# A nanobody against a bacterial integron cassette protein

The target was a bacterial integron cassette protein: MKSSKPGEATSVSVENITPFGIWLYVKDKEYFLNYKDYPYFKDQTLNAIQNVQLLHGFHLYWPELDVDLEIDNLENPEKYPLKYNKQ

The starting nanobody, numbered sequentially like the target, was: QVQLVESGGGLVQAGDSLTLSCAASGRSISDYDTGWFRQHPGKEREFVASIRRVLGRIYYADSVKGRFTISRDDVKNMVYLQMNSLKPEDTAVYYCAARGYGQGALDVDDVDYWGQGTQVTVSS

Predicted starting complex, target first:
């Protein structure tokens, strides 16, 4: 019987989708991407939101949405201007 | 952080071809979505073409599809716009543009860095 390997790094997954944003797991950290700052994910299908890739160990890409983000953006949001502020 | 300098503009006749170049410095062009906008006299900048950094997906404005080709050379740190079958209505200042992150084709409101522009004039 095979067993899962606890602690083996998965590169990326969307853990939870809420009315206010999405929870993203990247390597060993969790990030909340609220829809106000990341409107790319609002009103999208579960399949499109969950289909995320980690490229080159730092680059996040959603092929169905054509959205890209970097881990550095998530870790240091102050360094990146918000492009989608509320009016 | 990245500086963009366009070149290759000039005066040409209708039906001619022209290649615009955009030299990037300060950062690798591979870190950015890149593209071209143009501005007709007295009008706002309009989208021409862009290329996504991640998978190289390319977008064109309907008015240039089939005539213009965007490409990029990460080794030379250059972005190009090949313009074929030029028309007088292609007369504009052409701007190189870069965006660090986003969705889909470049939009004038999500561009992070602009070049200075290069004039293209197409006479009949």
């Amino acid at each position: 019987m095979k067993s899962s390997k606890p602690g083996e790094a998965t590169s990326v997954s969307v853990e939870n989708i809420t009315p206010f944003g999405i929870w993203l797991y990247v390597k060993d950290k969790e990030y909340f991407l609220n829809y106000k700052d990341y409107p790319y994910f609002k009103d999208q299908t579960l399949n499109a939101i969950q289909n995320v890739q980690l490229l080159h160990g730092f680059h996040l890409y959603w092929p169905e949405l054509d959205v890209d983000l970097e881990i550095d953006n998530l870790e240091n949001p102050e360094k990146y201007p918000l492009k989608y502020n509320k009016q | 952080q990245v500086q963009l300098v366009e070149s290759g503009g000039g005066l040409v006749q209708a039906g001619d071809s022209l290649t615009l170049s955009c030299a990037a410095s300060g950062r690798s062009i591979s870190d950015y979505d890149t593209g071209w906008f143009r501005q007709h006299p007295g009008k706002e900048r309009e989208f021409v073409a862009s290329i996504r950094r991640v998978l190289g997906r390319i977008y064109y404005a309907d008015s240039v599809k089939g005539r213009f080709t965007i490409s990029r050379d990460d080794v030379k740190n250059m972005v190009y716009l090949q313009m074929n079958s030029l028309k007088p209505e292609d007369t504009a200042v052409y701007y190189c543009a870069a965006r660090g992150y986003g969705q889909g084709a470049l939009d004038v409101d999500d561009v992070d860095y602009w070049g200075q522009g290069t004039q293209v004039t197409v006479s009949s």

Every structure and effect described here was computed, and none was measured.

## The CDR2 and CDR3 loops

The first candidate made two CDR2 substitutions, R52K and R57Y, which reduced predicted binding. Neither it nor the starting design settled into a reliable pose, so contacts could not explain the drop. The starting design remained the template, the best so far.

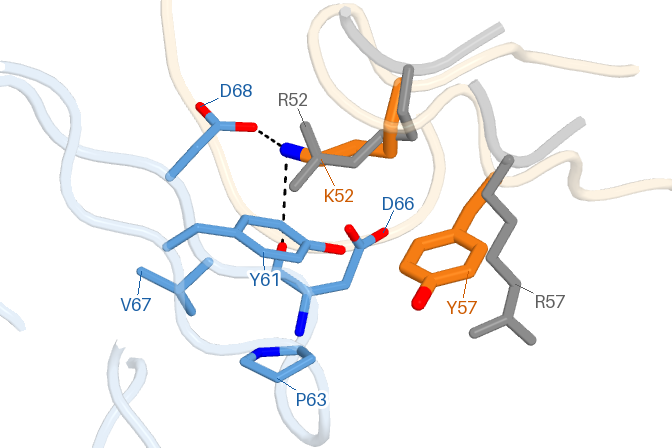
R52K and R57Y with target Tyr61, Asp66 and Asp68, showing old side chains in gray, new ones in orange and target residues in blue. These views use one predicted model apiece and draw its polar contacts as dashes; only those that persist from model to model count as bonds in the text.

G100A with G104E, both in CDR3, seemed to make little difference to predicted binding. The placement was still uncertain, and the template stayed.

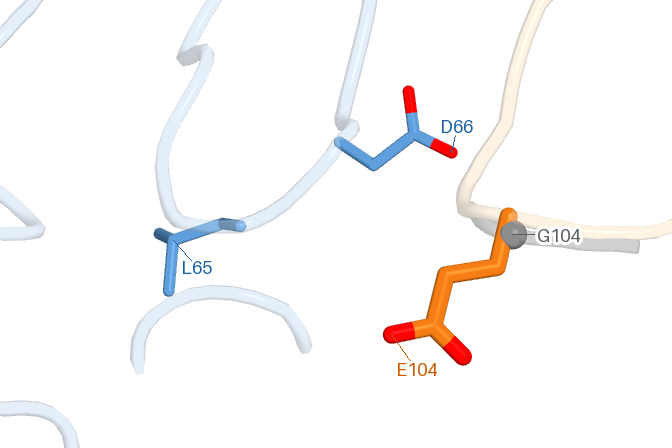
G104E with target Leu65 and Asp66.

The model suggested that Y59V in CDR2 with G100R enhanced recognition of the target. A defined pose emerged, in which binder Arg100 formed a salt bridge with target Glu70, while Val59 made no lasting contact. The bridge may have helped to position the loop, though neither substitution was tested alone. This candidate became the template.

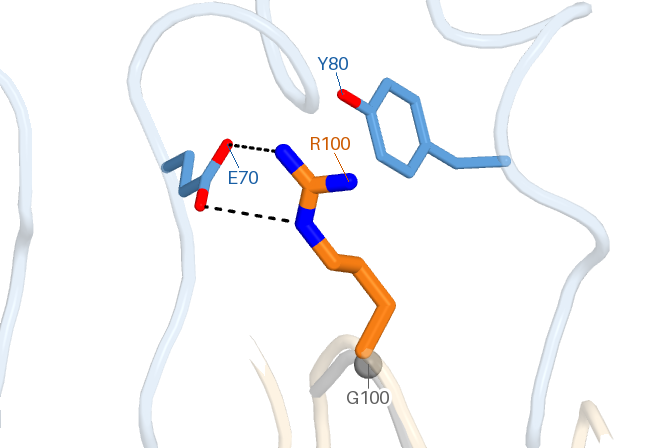
G100R with target Glu70 and Tyr80.

## Around target Asp66

R100E with G104R sharply reduced predicted binding and left no reliable pose. Binder Arg100 had paired with target Glu70, which a glutamate would be expected to repel. Binder Gly104 had shared a backbone hydrogen bond with target Asp66, a close approach that a long side chain might disturb.

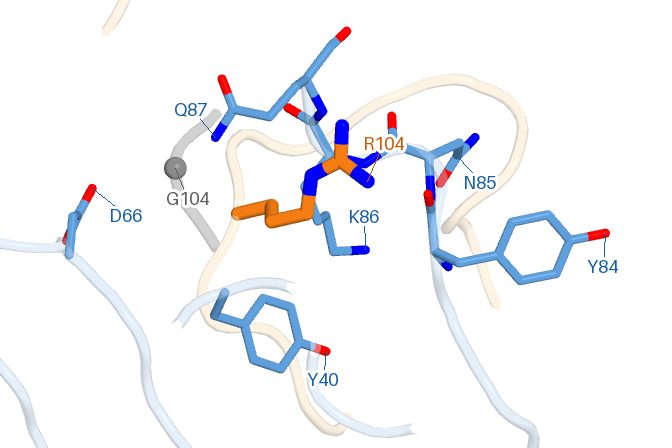
G104R, laid onto the earlier design's pose, with target Tyr40, Asp66 and Tyr84.

R52P with R57G, in CDR2, appeared to hurt modelled binding badly, and the placement became uncertain. Binder Arg52 had formed salt bridges with target Asp66 and Asp68 and a hydrogen bond to the Asp66 backbone, while binder Arg57 also paired with Asp66. Proline and glycine offered no charge to these acids.

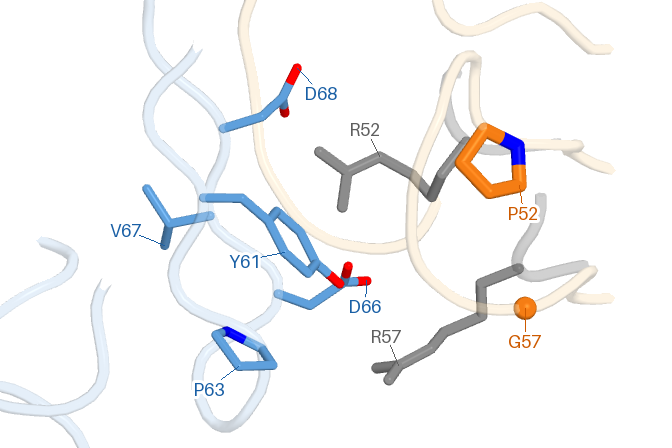
R52P and R57G, laid onto the earlier design's pose, with target Tyr61, Asp66 and Asp68.

In the model, Q103F with D109Q, both in CDR3, greatly hindered recognition, leaving no dependable pose. Binder Gln103 had lain against target Tyr40 and Val67 and hydrogen-bonded to the Leu65 backbone, which a phenyl ring cannot do. Binder Asp109 had no steady partner, making position 103 the likelier cause.

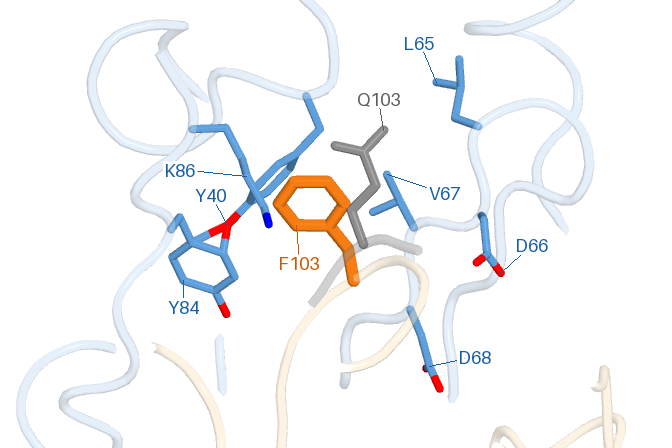
Q103F with target Tyr40, Leu65 and Val67.

## The CDR3 side of the interface

R100D with Y101F greatly improved predicted binding, and this candidate became the template. Binder Asp100 gave up the bridge to target Glu70 and rested against Tyr80 and Lys83. Binder Tyr101 had touched target Leu69, Tyr80 and Lys83 and hydrogen-bonded to the Pro81 backbone. Phe101 instead nestled among Tyr38, Tyr40, Leu69, Asn73, Lys83 and Tyr84, keeping its backbone hydrogen bond to Lys83. Losing the hydroxyl plausibly let the ring settle into this largely hydrophobic pocket, although the two substitutions could not be separated.

Elsewhere, binder Arg53 gained a hydrogen bond to target Asn73, Asp110 a salt bridge to Lys83, and Asp112 a contact with Leu82. Binder Gly102 lost a backbone hydrogen bond to Asp68.

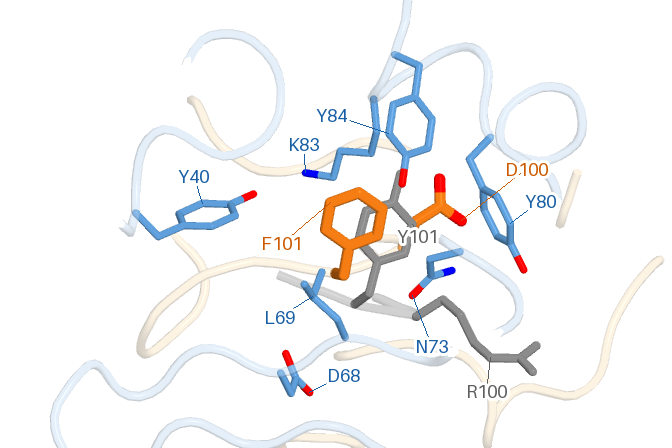
Y101F and R100D with target Tyr40, Leu69, Tyr80 and Lys83.

R53A in CDR2 with F101L seemed very damaging to predicted binding, and no clear pose survived. Alanine removed binder Arg53's salt bridges to target Asp68 and Glu70 and its hydrogen bond to Asn73. Leucine offered the pocket less surface than the ring had. Either loss might have been enough.

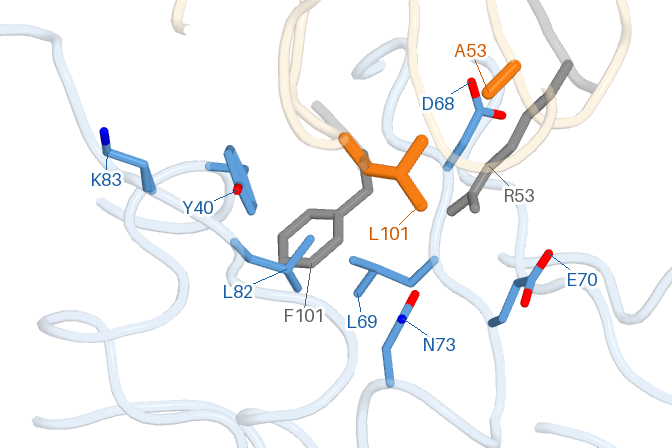
F101L and R53A with target Tyr40, Asp68, Leu69, Glu70 and Asn73.

The model indicated that R99A, F101G and D112N, all in CDR3, severely hindered recognition and left the pose unresolved. Binder Arg99 had only grazed target Lys83. The heavier costs were probably the loss of the whole ring at 101 and of the charge on binder Asp112, which had paired with Lys83.

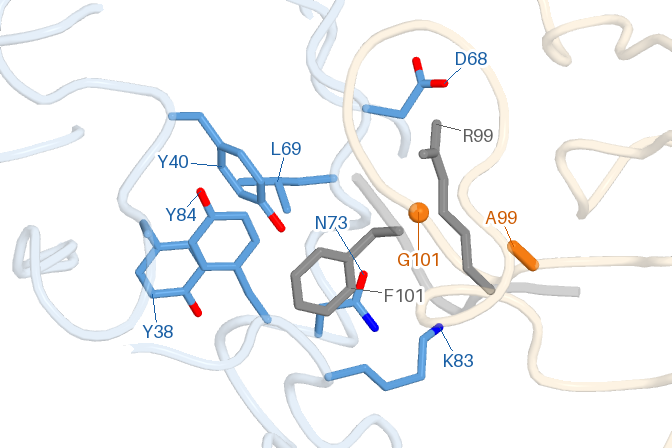
F101G and R99A with target Tyr38, Tyr40, Leu69 and Lys83.

R52K, R53N and G104Y together lowered predicted binding steeply, again without a reliable pose. Lysine kept the charge of binder Arg52 but not the branched head suited to engaging both target Asp66 and Asp68. Asparagine lacked Arg53's charge and reach, and tyrosine added bulk where binder Gly104 met the Asp66 backbone.

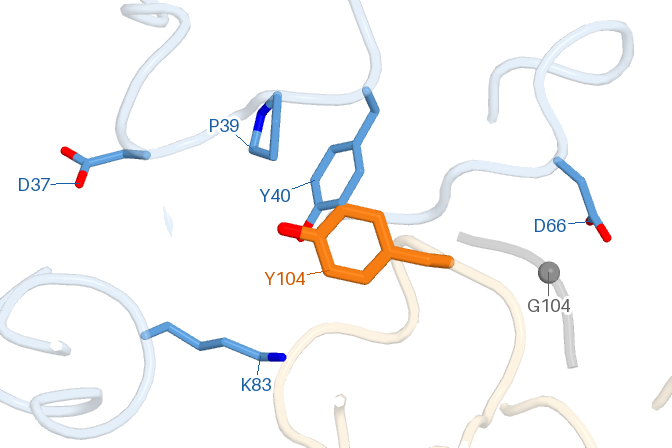
G104Y, laid onto the earlier design's pose, with target Pro39, Tyr40 and Asp66.

R52E with F101L looked far worse for modelled binding, and the nanobody had no settled placement. Glutamate reversed the charge that had faced target Asp66 and Asp68, while leucine again removed the ring from the pocket.

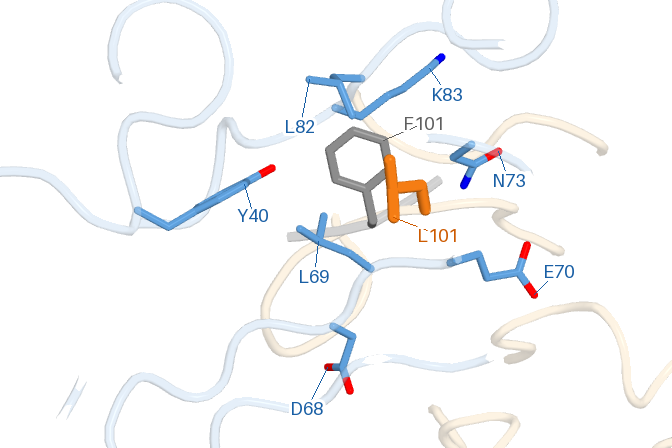
F101L with target Tyr40, Leu69 and Asn73.

The model suggested that I58T in CDR2 with D100R strongly hindered recognition, although a pose remained. Neither residue at binder position 58 made steady contact. Arg100 regained the bridge to target Glu70 and still touched Tyr80, but no longer Lys83. Binder Phe101 traded target Tyr38 and Tyr40 for Tyr80, and binder Arg53 lost its bond to Asn73. Arginine had served in an earlier template, but here its bridge seemed to come at the expense of the ring's seating.

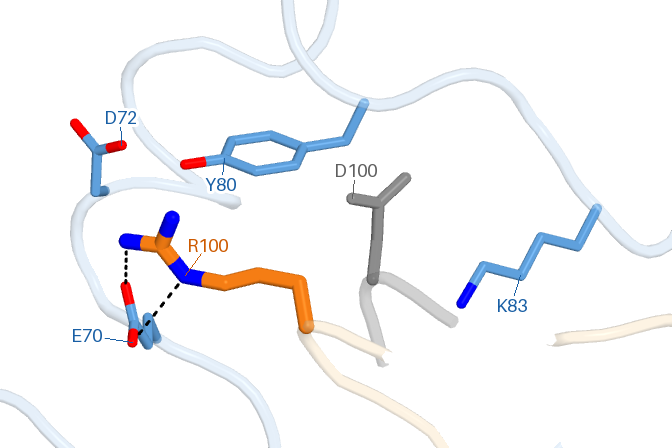
D100R with target Glu70, Tyr80 and Lys83.

## The target strands facing CDR2

R52K, R57K and Q103N cut predicted binding sharply and left no trustworthy pose. The lysines preserved the charges that had met target Asp66, and asparagine preserved the amide that had reached the Leu65 backbone. That such conservative substitutions fared so poorly suggested that length and hydrogen-bond geometry mattered at one or more of these positions.

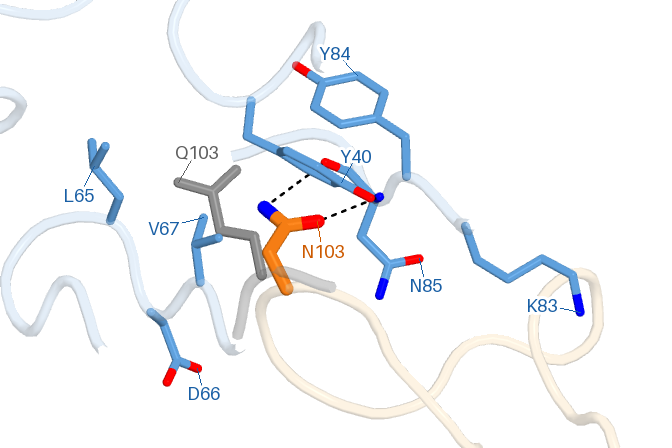
Q103N with target Tyr40, Leu65 and Val67.

L55R and I58T in CDR2, with D107T in CDR3, appeared to help predicted binding, and this candidate became the template. Binder Leu55 had packed against the target's own Leu55 and Tyr61. Arg55 kept both contacts, presumably through its aliphatic stem, and added salt bridges to target Asp66 and Asp68. Binder positions 58 and 107 made no steady contact before or after, so Arg55 was the likeliest contributor, though it was not isolated. Binder Val54 also gained contact with target Phe58, while Asp110 lost its bridge to Lys83.

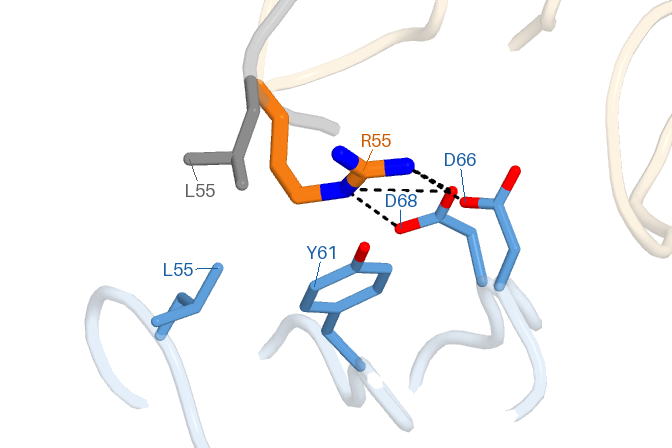
L55R with target Leu55, Tyr61, Asp66 and Asp68.

According to the model, R53Y, V54F and Q103A hindered recognition, and the template was kept. Binder Tyr53 still lay against target His59 and Glu70, but a hydrogen bond replaced the Glu70 salt bridge, and the bond to Asn73 was gone. Phe54 kept His59 but exchanged target Phe58 for Leu55 and His56. Ala103 retained target Tyr40 and Val67 without the bond to Leu65.

Binder Arg55 also lost target Leu55 and its Asp66 bridge. These losses apparently outweighed relief of a like-charge approach between binder Asp33 and target Asp68.

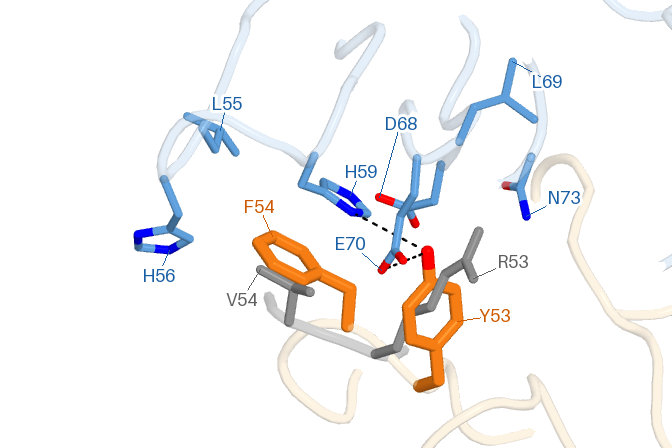
R53Y and V54F with target Leu55, His56, His59 and Glu70.

## Around target Tyr40

F101M with Y113E, both in CDR3, reduced predicted binding greatly. Binder Met101 still reached target Tyr38, Tyr40 and Leu69 and picked up Leu82, but lost Asn73, Tyr84 and Lys83, including the backbone bond. Binder Tyr113 had rested on Leu82, whereas Glu113 found no steady partner. Three other binder contacts went too: Arg53 to Asn73, Asp100 to Lys83, and the Gly102 backbone bond to Asp68, which the template had regained. A flexible chain probably braced the loop less well than a ring.

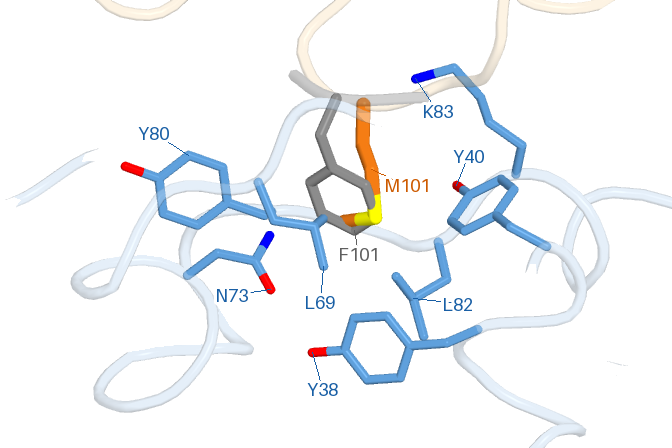
F101M with target Tyr38, Tyr40, Leu69 and Leu82.

R55G, D100R and Q103H seemed to hurt predicted binding severely, with no reliable pose. Glycine gave up binder Arg55's packing and salt bridges, arginine brought positive charge to where Asp100 had met target Lys83, and histidine may have missed Gln103's bond to the Leu65 backbone.

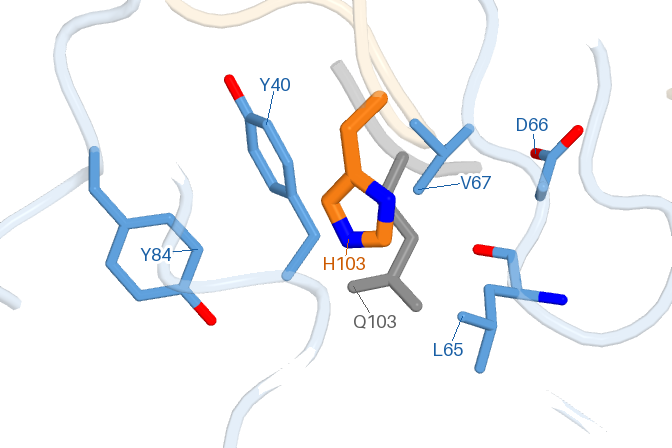
Q103H with target Tyr40, Leu65 and Val67.

The model suggested that R27L in CDR1 with F101L greatly hindered recognition, once more leaving the pose uncertain. Binder Arg27 had only brushed target Lys79 and Tyr80, so this was the clearest hint that leucine could not stand in for the ring at 101.

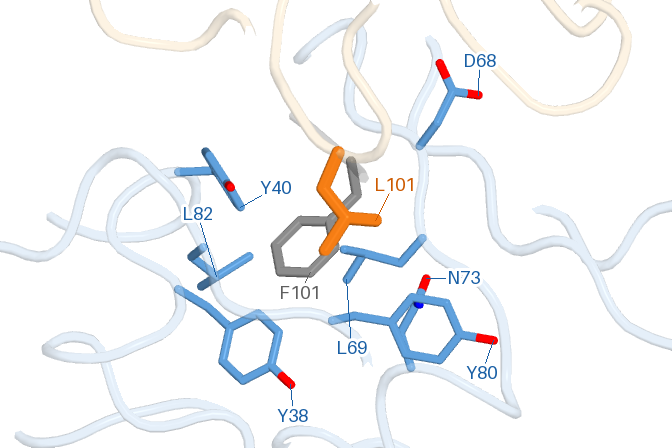
F101L with target Tyr38, Tyr40 and Leu69.

## The interface as a whole

The best design carried L55R, I58T, Y59V, G100D, Y101F and D107T. It had a well-defined modelled interface and was predicted to bind far better than the start: QVQLVESGGGLVQAGDSLTLSCAASGRSISDYDTGWFRQHPGKEREFVASIRRVRGRTVYADSVKGRFTISRDDVKNMVYLQMNSLKPEDTAVYYCAARDFGQGALTVDDVDYWGQGTQVTVSS

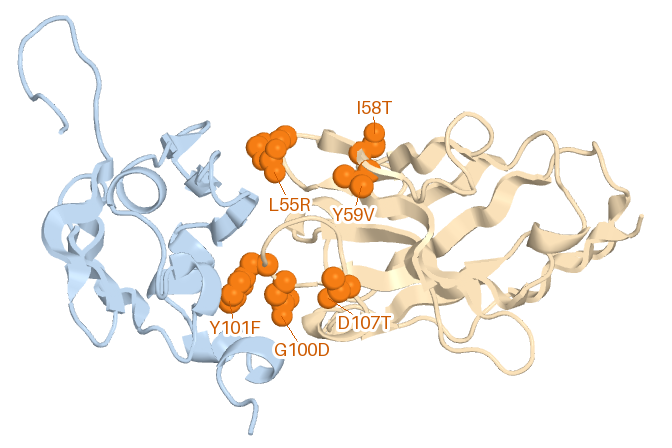
The final complex, with the target in pale blue, the binder in pale orange and side chains that differ from the start as orange spheres.

The predictions favored CDR2 arginines at 52, 53 and 55, facing the target's acidic strand of Asp66, Asp68 and Glu70, with Val54 against target Phe58 and His59. In CDR3 they favored Phe101 in the pocket lined by target Tyr38, Tyr40, Leu69 and Tyr84, with a short Asp100 beside it. Binder Gly102 and Gly104 paired with the strand's backbone, Gln103 reached the Leu65 backbone, and Asp112 and Tyr113 covered target Leu82 and Lys83.

They disfavored replacing those arginines, even with lysine at 52, as well as nonaromatic residues at 101, arginine at 100 alongside Phe101, bulky residues at 104, and departures from glutamine at 103. Because every candidate combined substitutions, these preferences remained inferences from recurring patterns.